The target is a calcium-binding protein from Neosynechococcus sphagnicola sy1.

Target sequence: MGAATIPSRGGSGNDRFIFDTGVPFDSSTIGIDTITDFASGQDYLVLDRTTFTQLGTTVSFAAVGTEADAATSAALITYITATGSLYYNQNGSNTGFGLGGQFADLSDGLGLTTTDFSINP

Starting nanobody, numbered sequentially along the chain: QVQLVESGGGLVQPGGSLRLSCAASGFTLSNSPMAWFRQAPGKEREGVSWLLSDGDYTTYVDSVKDRFTISRHNANNTVYLQMNMLKPEDTAIYYCAAPSDNALSDLASFYDYWGQGTQVTVSS

This is the structural model for those sequences.
């Protein structure tokens, strides 16, 4: 079982893209979902805490210019603006991504904020 | 010592324009991402515009898109916020902010360096 993403119903731009594998995040098995039509401000990236186990009740998020900056950011969810890559930065500001890794590939240049995310407990 | 100093605020009528400046000393803006935040009376501080260190990524909160433009002038170590088509809802104290790393967030807690703010009042 790889990463499961199920767009929410609605069809007109309030889609919910759910990241829940039923187990803690495992970069070797989760896969990378390509989402080419994510509409910031309308759609939601839904992160299940049973998979993203380091997340609290609010999304720790930052946008960065490079993978190296994503890997050393204190933010647990990082978006690389030049590539559209979305990473689980499980170990925070420590080197690398710890047990995390890339889980999605969105359009580049999106103006993502914490309001584009929702957390399932 | 790192300092950020905003200027360019003032009183303006609806539909008018202002250009805010954020002058930095103690570090080089060309190597640092920057953000503008604002705080209206009785409200929490909110993000307005963001600029990554490489200069080719800019973004804006929806309420100011197509009206505000963030830019950087490296020769004088200054970031600007050009504000056009101003509305009464834009009335706030505007702050520039910089993180200690190379990451931008809409969360104010990610920013270690803040200016003192400059007042913008849009009133007829």
């Amino acid at each position: 079982m790889g990463a499961a993403t199920i767009p929410s119903r609605g069809g007109s731009g309030n889609d919910r893209f759910i990241f829940d594998t039923g187990v803690p995040f495992d970069s070797s098995t989760i896969g990378i979902d390509t989402i080419t039509d994510f509409a910031s401000g309308q759609d939601y990236l839904v992160l299940d805490r049973t998979t993203f186990t380091q997340l609290g009740t609010t999304v720790s998020f930052a946008a960065v210019g490079t993978e190296a900056d994503a890997a050393t950011s204190a933010a647990l969810i990082t978006y690389i603006t030049a590539t559209g890559s979305l990473y689980y930065n499980q170990n925070g500001s420590n080197t690398g991504f710890g047990l995390g890794g890339q889980f999605a590939d969105l359009s580049d240049g999106l103006g993502l904020t914490t309001t584009d995310f929702s957390i399932n407990p | 010592q790192v300092q950020l100093v905003e200027s360019g605020g003032g009183l303006v009528q609806p539909g008018g324009s202002l250009r805010l400046s954020c002058a930095a000393s103690g570090f080089t803006l060309s190597n640092s991402p920057m953000a503008w935040f604002r705080q209206a009376p009785g409200k929490e501080r909110e993000g307005v515009s963001w600029l990554l260190s490489d200069g080719d990524y800019t973004t804006y909160v929806d309420s100011v898109k197509d009206r505000f433009t963030i830019s950087r002038h490296n020769a004088n170590n200054t970031v600007y916020l050009q504000m056009n088509m101003l509305k009464p809802e834009d009335t706030a104290i505007y702050y520039c902010a910089a993180p200690s790393d190379n990451a931008l967030s809409d969360l104010a807690s990610f920013y270690d360096y803040w200016g003192q703010g400059t007042q913008v009042t849009v009133s007829s």

All structures and binding effects described here are computed predictions, not measurements.

## Candidate 1

Two mutations in the binder's CDR3 loop, asparagine 102 to lysine and leucine 104 to valine, make predicted affinity much lower. In the parent sequence, here the starting design, Asn102 hydrogen bonds to Asp69 on a target helix, and the backbone of Leu104 pairs with that of target Ala63. Lysine could in principle complement aspartate, and valine offers the same backbone, yet no reliable binding arrangement emerges. The old contacts do not explain the loss.

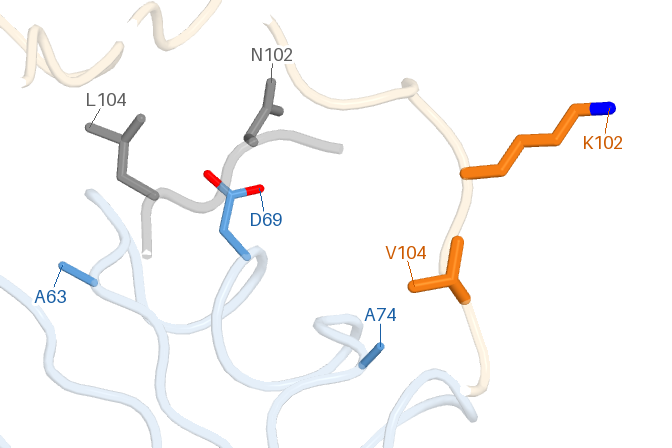
Leucine 104 to valine and asparagine 102 to lysine, overlaid on the parent's pose, with old side chains gray, new ones orange and target Ala63, Asp69 and Ala74 blue. Only one of the repeated predictions is pictured each time, with dashes for its possible hydrogen bonds; the description keeps to bonds found in a majority of the models.

## Candidate 2

Asparagine 102 to lysine and leucine 104 to valine return, joined in CDR3 by phenylalanine 110 to leucine. This candidate comes out far behind the parent sequence in the prediction. Binder Phe110 originally rests against target Ala75. Replacing its ring with a smaller hydrophobic group does not rescue the other mutations, and the complex remains uncertain.

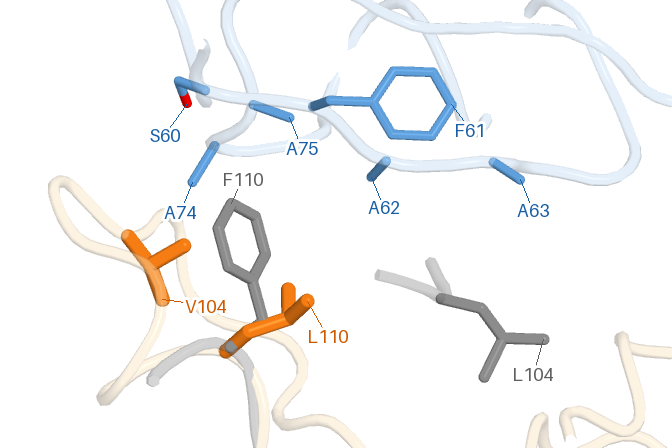
Phenylalanine 110 to leucine and leucine 104 to valine, overlaid on the parent's pose near target Phe61, Ala63 and Ala75.

## Candidate 3

Changing tyrosine 57 to lysine in CDR2 and aspartate 101 to methionine in CDR3 is expected to hurt greatly. Binder Tyr57 lies against target loop residues Thr81, Gly109 and Leu110 and hydrogen bonds to the backbone of the last, whereas Asp101 only grazes target Ser73 and Ala74. Losing the ring is therefore the likelier cause, although the new contacts cannot be assigned.

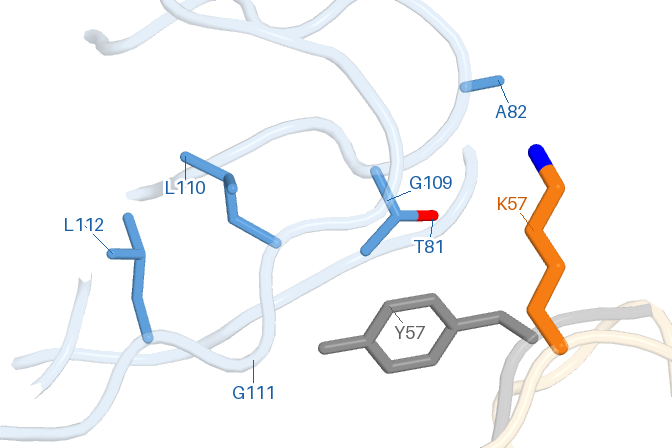
Tyrosine 57 to lysine, overlaid on the parent's pose near target Thr81, Gly109 and Leu110.

## Candidate 4

With threonine 59 to serine in CDR2 and aspartate 106 to histidine in CDR3, the modelled interaction gets much weaker. Binder Thr59 normally touches target Gly111, while Asp106 sits against target Thr113 and Thr114, hydrogen bonding to the latter's backbone and side chain. A compact carboxylate suits such donors, and histidine plausibly fits less well. The candidate finds no dependable placement.

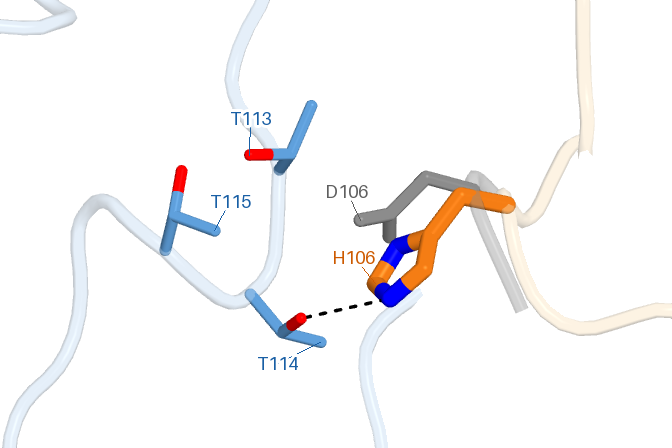
Aspartate 106 to histidine beside target Thr113, Thr114 and Thr115.

## Candidate 5

Leucine 52 to phenylalanine in CDR2 is combined with leucine 104 to histidine and phenylalanine 110 to isoleucine. The result is expected to be a far weaker binder. In the parent sequence, Leu52 nestles against target Val64 and Thr81, where a rigid ring may be too bulky. With the new complex unresolved, disruption near target Ala63 or Ala75 is also possible.

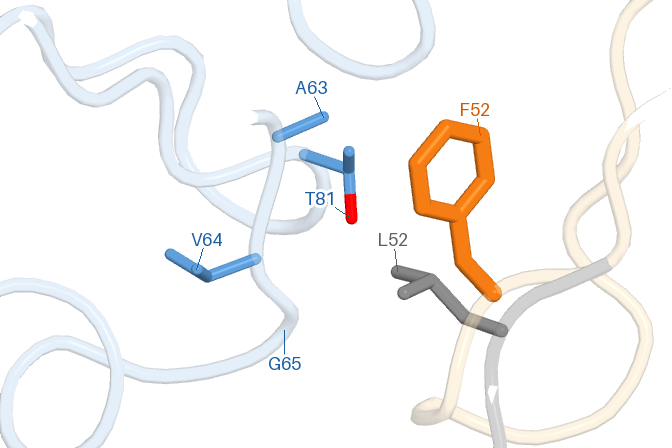
Leucine 52 to phenylalanine, overlaid on the parent's pose near target Val64 and Thr81.

## Candidate 6

Predicted affinity is much lower after serine 105 to threonine, aspartate 106 to glutamate and phenylalanine 110 to isoleucine, all in CDR3. Binder Ser105 ordinarily meets a target strand, hydrogen bonding to the Phe61 backbone and touching Ala62. Threonine keeps the hydroxyl and glutamate keeps the charge, but extra branching or length may misalign their hydrogen bonds. No trustworthy structure is available to confirm this.

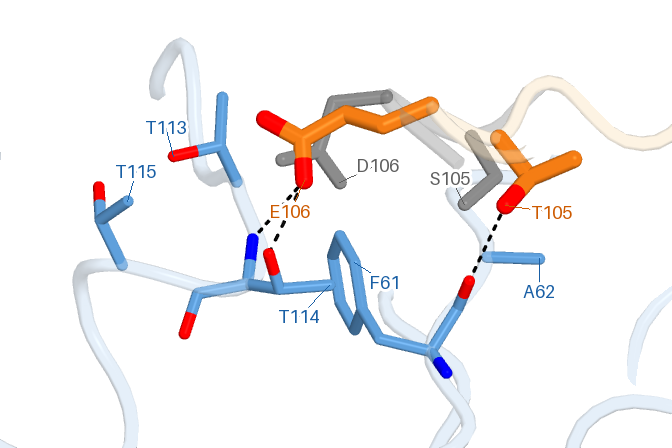
Aspartate 106 to glutamate and serine 105 to threonine beside target Phe61, Ala62 and Thr114.

## Candidate 7

Threonine 59 to proline, together with phenylalanine 110 to leucine, comes out ahead in the prediction. Pro59 preserves the contact with target Gly111, while binder Leu110 only brushes target Phe61 and Ala75. Elsewhere, Tyr57 gains contact with target Ala63. Proline may steady CDR2, or the smaller leucine may let the binder settle differently; their effects are not separated. Both mutations enter the parent sequence.

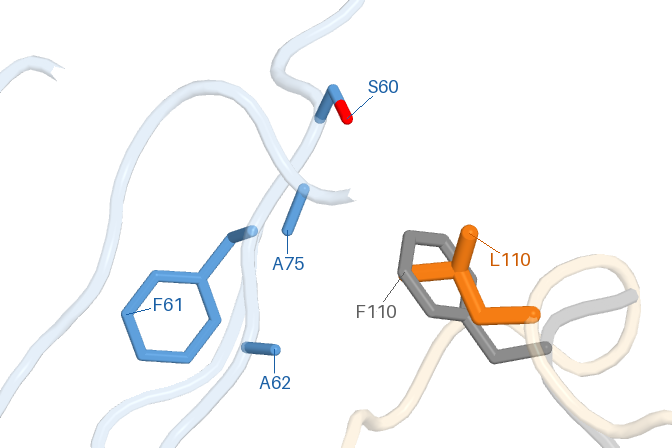
Phenylalanine 110 to leucine beside target Ser60, Phe61, Ala62 and Ala75.

## Candidate 8

This candidate carries tyrosine 57 to asparagine, proline 59 to methionine and aspartate 106 to arginine, and its modelled interaction is much weaker. It gives up the ring lying across the target's loops and puts a long cation in place of the carboxylate bonded to target Thr114. Either change could explain why it has no well-defined position on the target.

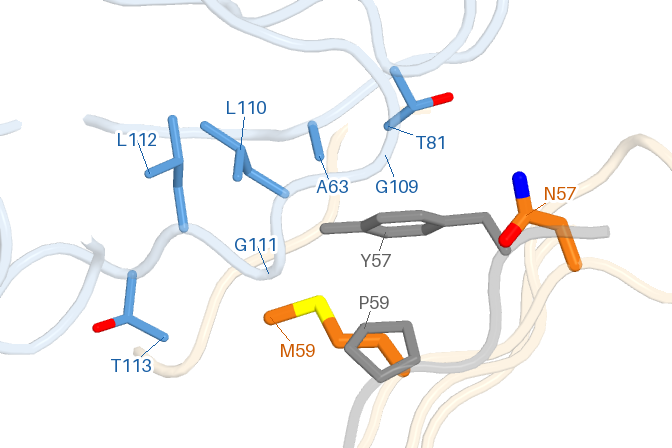
Tyrosine 57 to asparagine and proline 59 to methionine, overlaid on the parent's pose near target Thr81, Leu110 and Gly111.

## Candidate 9

Asparagine 102 to lysine and leucine 104 to valine now accompany alanine 108 to proline in CDR3. Predicted affinity is higher, and all three join the parent sequence. Lys102 lies against the oppositely charged target Asp69 without the former hydrogen bond, and Val104 keeps the backbone pairing with target Ala63. Pro108, like the alanine before it, makes no lasting contact, but Tyr57 now reaches target Gly111 and Leu107 reaches target Ser60.

This sequence differs from candidate 2 only by Pro59 and Pro108. Because proline restricts the backbone, one or both may shape the loops to accommodate Lys102 and Val104. A mutation's value depends on the surrounding sequence.

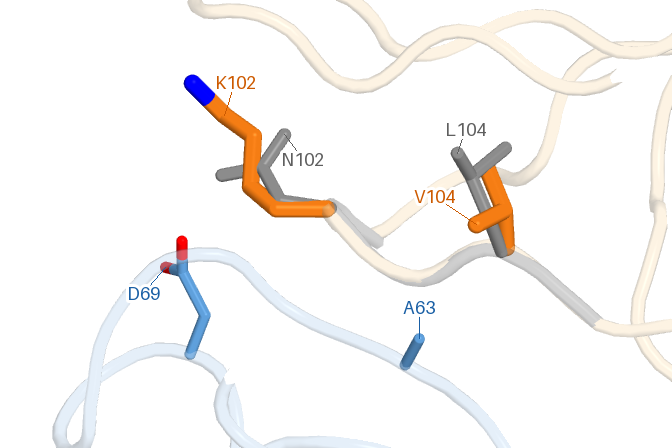
Asparagine 102 to lysine and leucine 104 to valine beside target Ala63 and Asp69.

## Candidate 10

Mutating binder leucine 52 to tyrosine and leucine 110 to tyrosine is expected to hurt considerably. Tyr52 adds target Ala63 to its contacts, and Tyr110 presses against target Ala62, Ala74 and Ala75 while hydrogen bonding to Ser73. However, Tyr57 loses its packing against target Ala63, Leu110 and Gly111, despite a new bond to the Gly109 backbone. The added bulk seems to cost a better fit elsewhere.

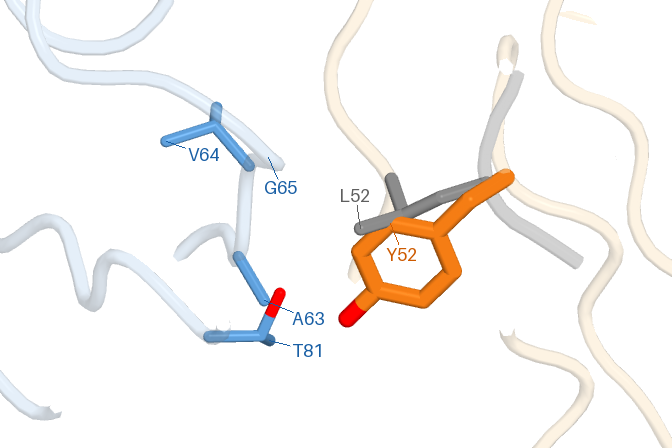
Leucine 52 to tyrosine beside target Ala63, Val64, Gly65 and Thr81.

## Candidate 11

Leucine 52 to proline, tyrosine 57 to leucine and leucine 107 to glutamine leave this candidate far behind in the prediction. Pro52 loses target Val64, and Leu57 retains only target Gly109, with no hydroxyl for hydrogen bonding. In CDR3, Gln107 gains bonds to the target backbone at Val59 and Phe61, apparently too little to offset the reduced CDR2 packing.

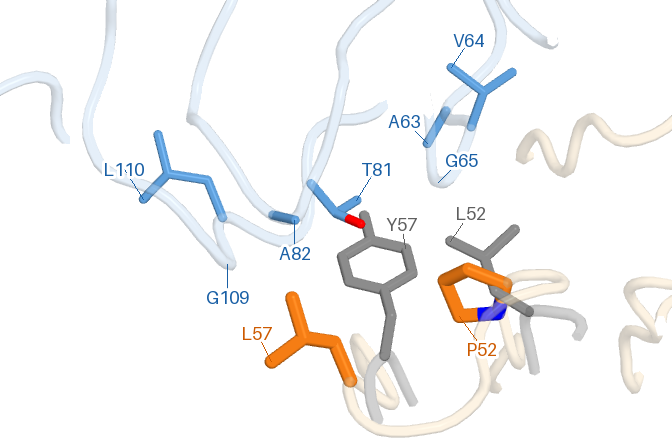
Tyrosine 57 to leucine and leucine 52 to proline beside target Val64, Thr81 and Gly109.

## Candidate 12

A much weaker binder is expected from proline 59 to tyrosine, aspartate 106 to serine and leucine 110 to methionine. The binding geometry is unclear, but serine may be too short to reproduce aspartate's bonds to target Thr114. Tyrosine also replaces a compact, constrained residue beside target Gly111.

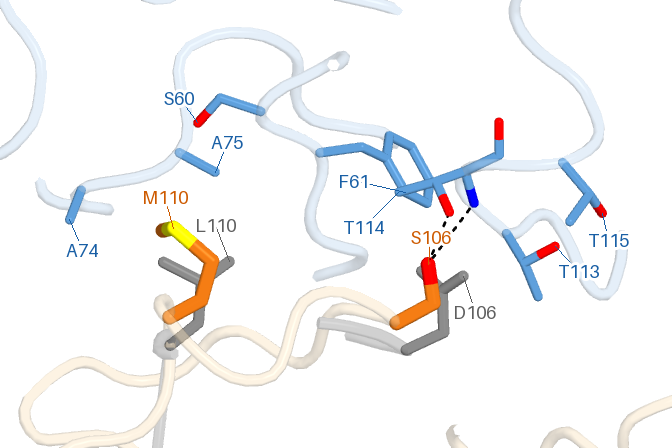
Binder aspartate 106 to serine and leucine 110 to methionine beside target Phe61, Ala75 and Thr114.

## Candidate 13

With binder serine 105 to methionine and leucine 110 to tyrosine, the modelled interaction weakens sharply. Met105 touches target Phe61 and Ala62 but lacks the hydroxyl that bonded to the strand. Tyr110 and Asp101 gain hydrogen bonds to target Ser73, yet Tyr57 loses packing along target Gly109 to Gly111. As in candidate 10, Tyr110 coincides with a poorer seat for Tyr57, suggesting a trade-off between these patches.

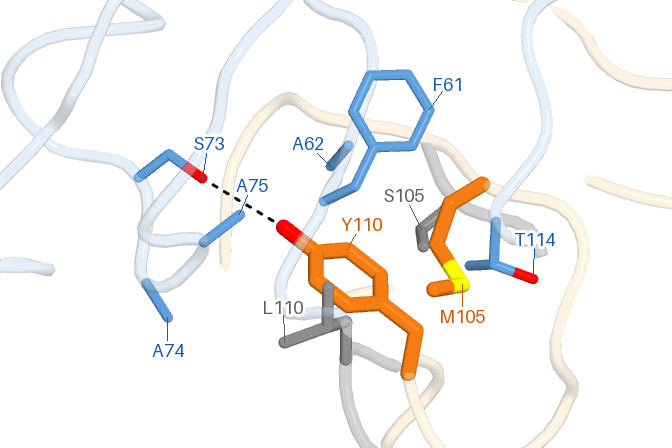
Binder leucine 110 to tyrosine and serine 105 to methionine beside target Phe61, Ala62 and Ser73.

## Candidate 14

Aspartate 101 to asparagine, lysine 102 to phenylalanine and aspartate 106 to serine give far lower predicted affinity. They remove the positive charge beside target Asp69 and the carboxylate at target Thr114. Either loss may matter, but the complex is too uncertain to distinguish them.

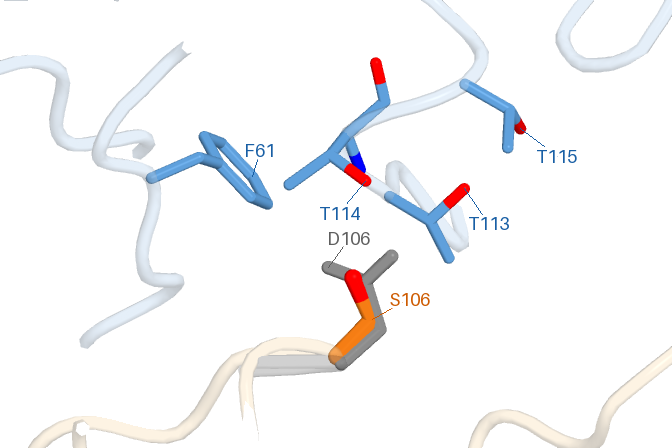
Aspartate 106 to serine, overlaid on the parent's pose near target Thr113, Thr114 and Thr115.

## Candidate 15

Tyrosine 57 to serine, paired with serine 105 to arginine, is expected to hurt substantially. Serine cannot span the surface that tyrosine covers, and arginine may crowd the target strand at Phe61 and Ala62. These remain inferences from the parent's contacts, since no convincing complex is obtained.

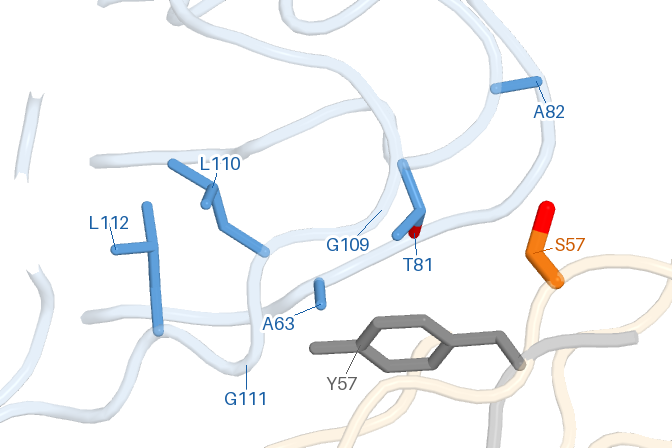
Tyrosine 57 to serine beside target Ala63, Thr81, Gly109, Leu110 and Gly111.

## Candidate 16

The binder takes tyrosine 57 to asparagine, leucine 107 to isoleucine and leucine 110 to histidine, and comes out far behind in the prediction. Asn57 only skims target Thr81 and Gly109, Ile107 keeps target Thr114 but loses Ser60, and His110 makes no persistent contact. The missing aromatic surface probably matters most, although all three positions lose contact.

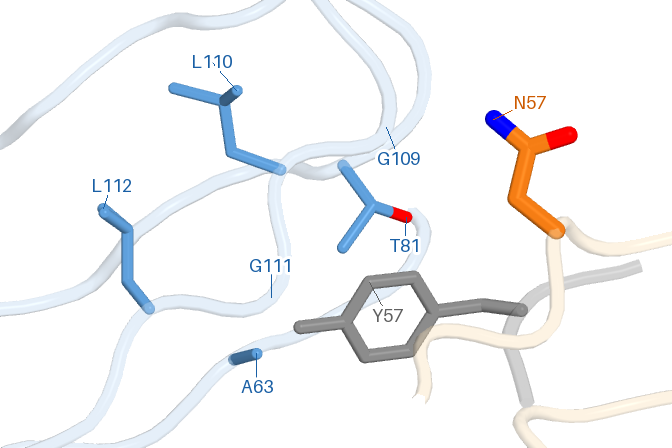
Tyrosine 57 to asparagine beside target Thr81, Gly109 and Leu110.

## Candidate 17

After leucine 52 to tyrosine and valine 104 to phenylalanine, predicted affinity is much lower. Phe104 keeps the backbone bond to target Ala63 and adds packing there. Tyr52, however, leaves target Val64 and Thr81 to hydrogen bond with the Gly65 backbone, while Tyr57 loses target Ala63 and Pro59 loses target Gly111. The larger residues appear to unseat CDR2.

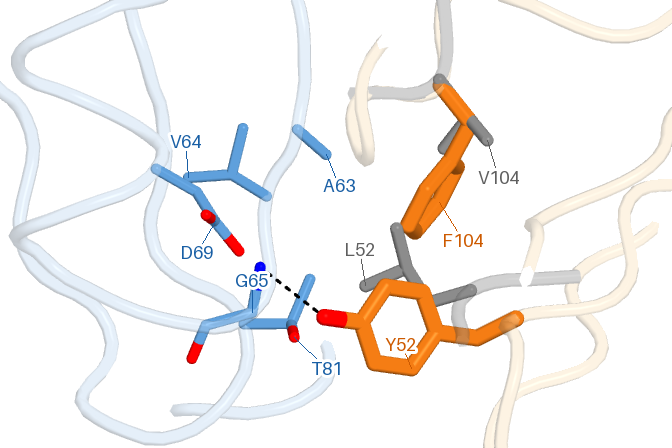
Leucine 52 to tyrosine and valine 104 to phenylalanine beside target Ala63, Val64, Gly65 and Thr81.

## What the predictions favor

Candidate 9 is the best design overall and is expected to be a much stronger binder than the start. It carries Pro59, Lys102, Val104, Pro108 and Leu110, and its interface is predicted with confidence.

Final sequence: QVQLVESGGGLVQPGGSLRLSCAASGFTLSNSPMAWFRQAPGKEREGVSWLLSDGDYTPYVDSVKDRFTISRHNANNTVYLQMNMLKPEDTAIYYCAAPSDKAVSDLPSLYDYWGQGTQVTVSS

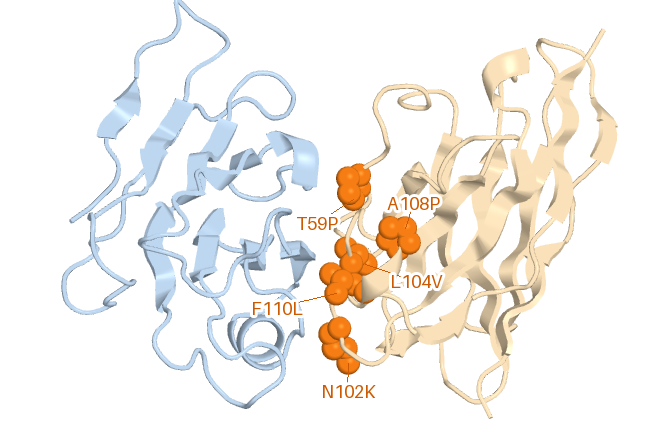
The whole final complex, with the target pale blue, the binder pale orange and side chains that differ from the start as orange spheres.

In CDR2, the predictions favor a medium-sized aliphatic Leu52 against target Val64 and Thr81, a compact Pro59 at target Gly111, and Tyr57, which combines broad packing with a hydrogen bond to the target's Leu110 backbone. In CDR3, they favor short polar side chains: Ser105 for the target's Phe61 backbone and Asp106 for its Thr114. Hydrophobic Leu107 covers target Ser60 and Thr114. With both prolines present, Lys102 suits target Asp69, while Val104 pairs with the target strand through its backbone.

Because every candidate changes several residues, these individual preferences are inferred. Together, the predictions argue against replacing binder Tyr57, Ser105 or Asp106, and against an aromatic residue at binder position 52 or tyrosine at 110. They favor preserving the fit of both loops over adding contacts that disturb it.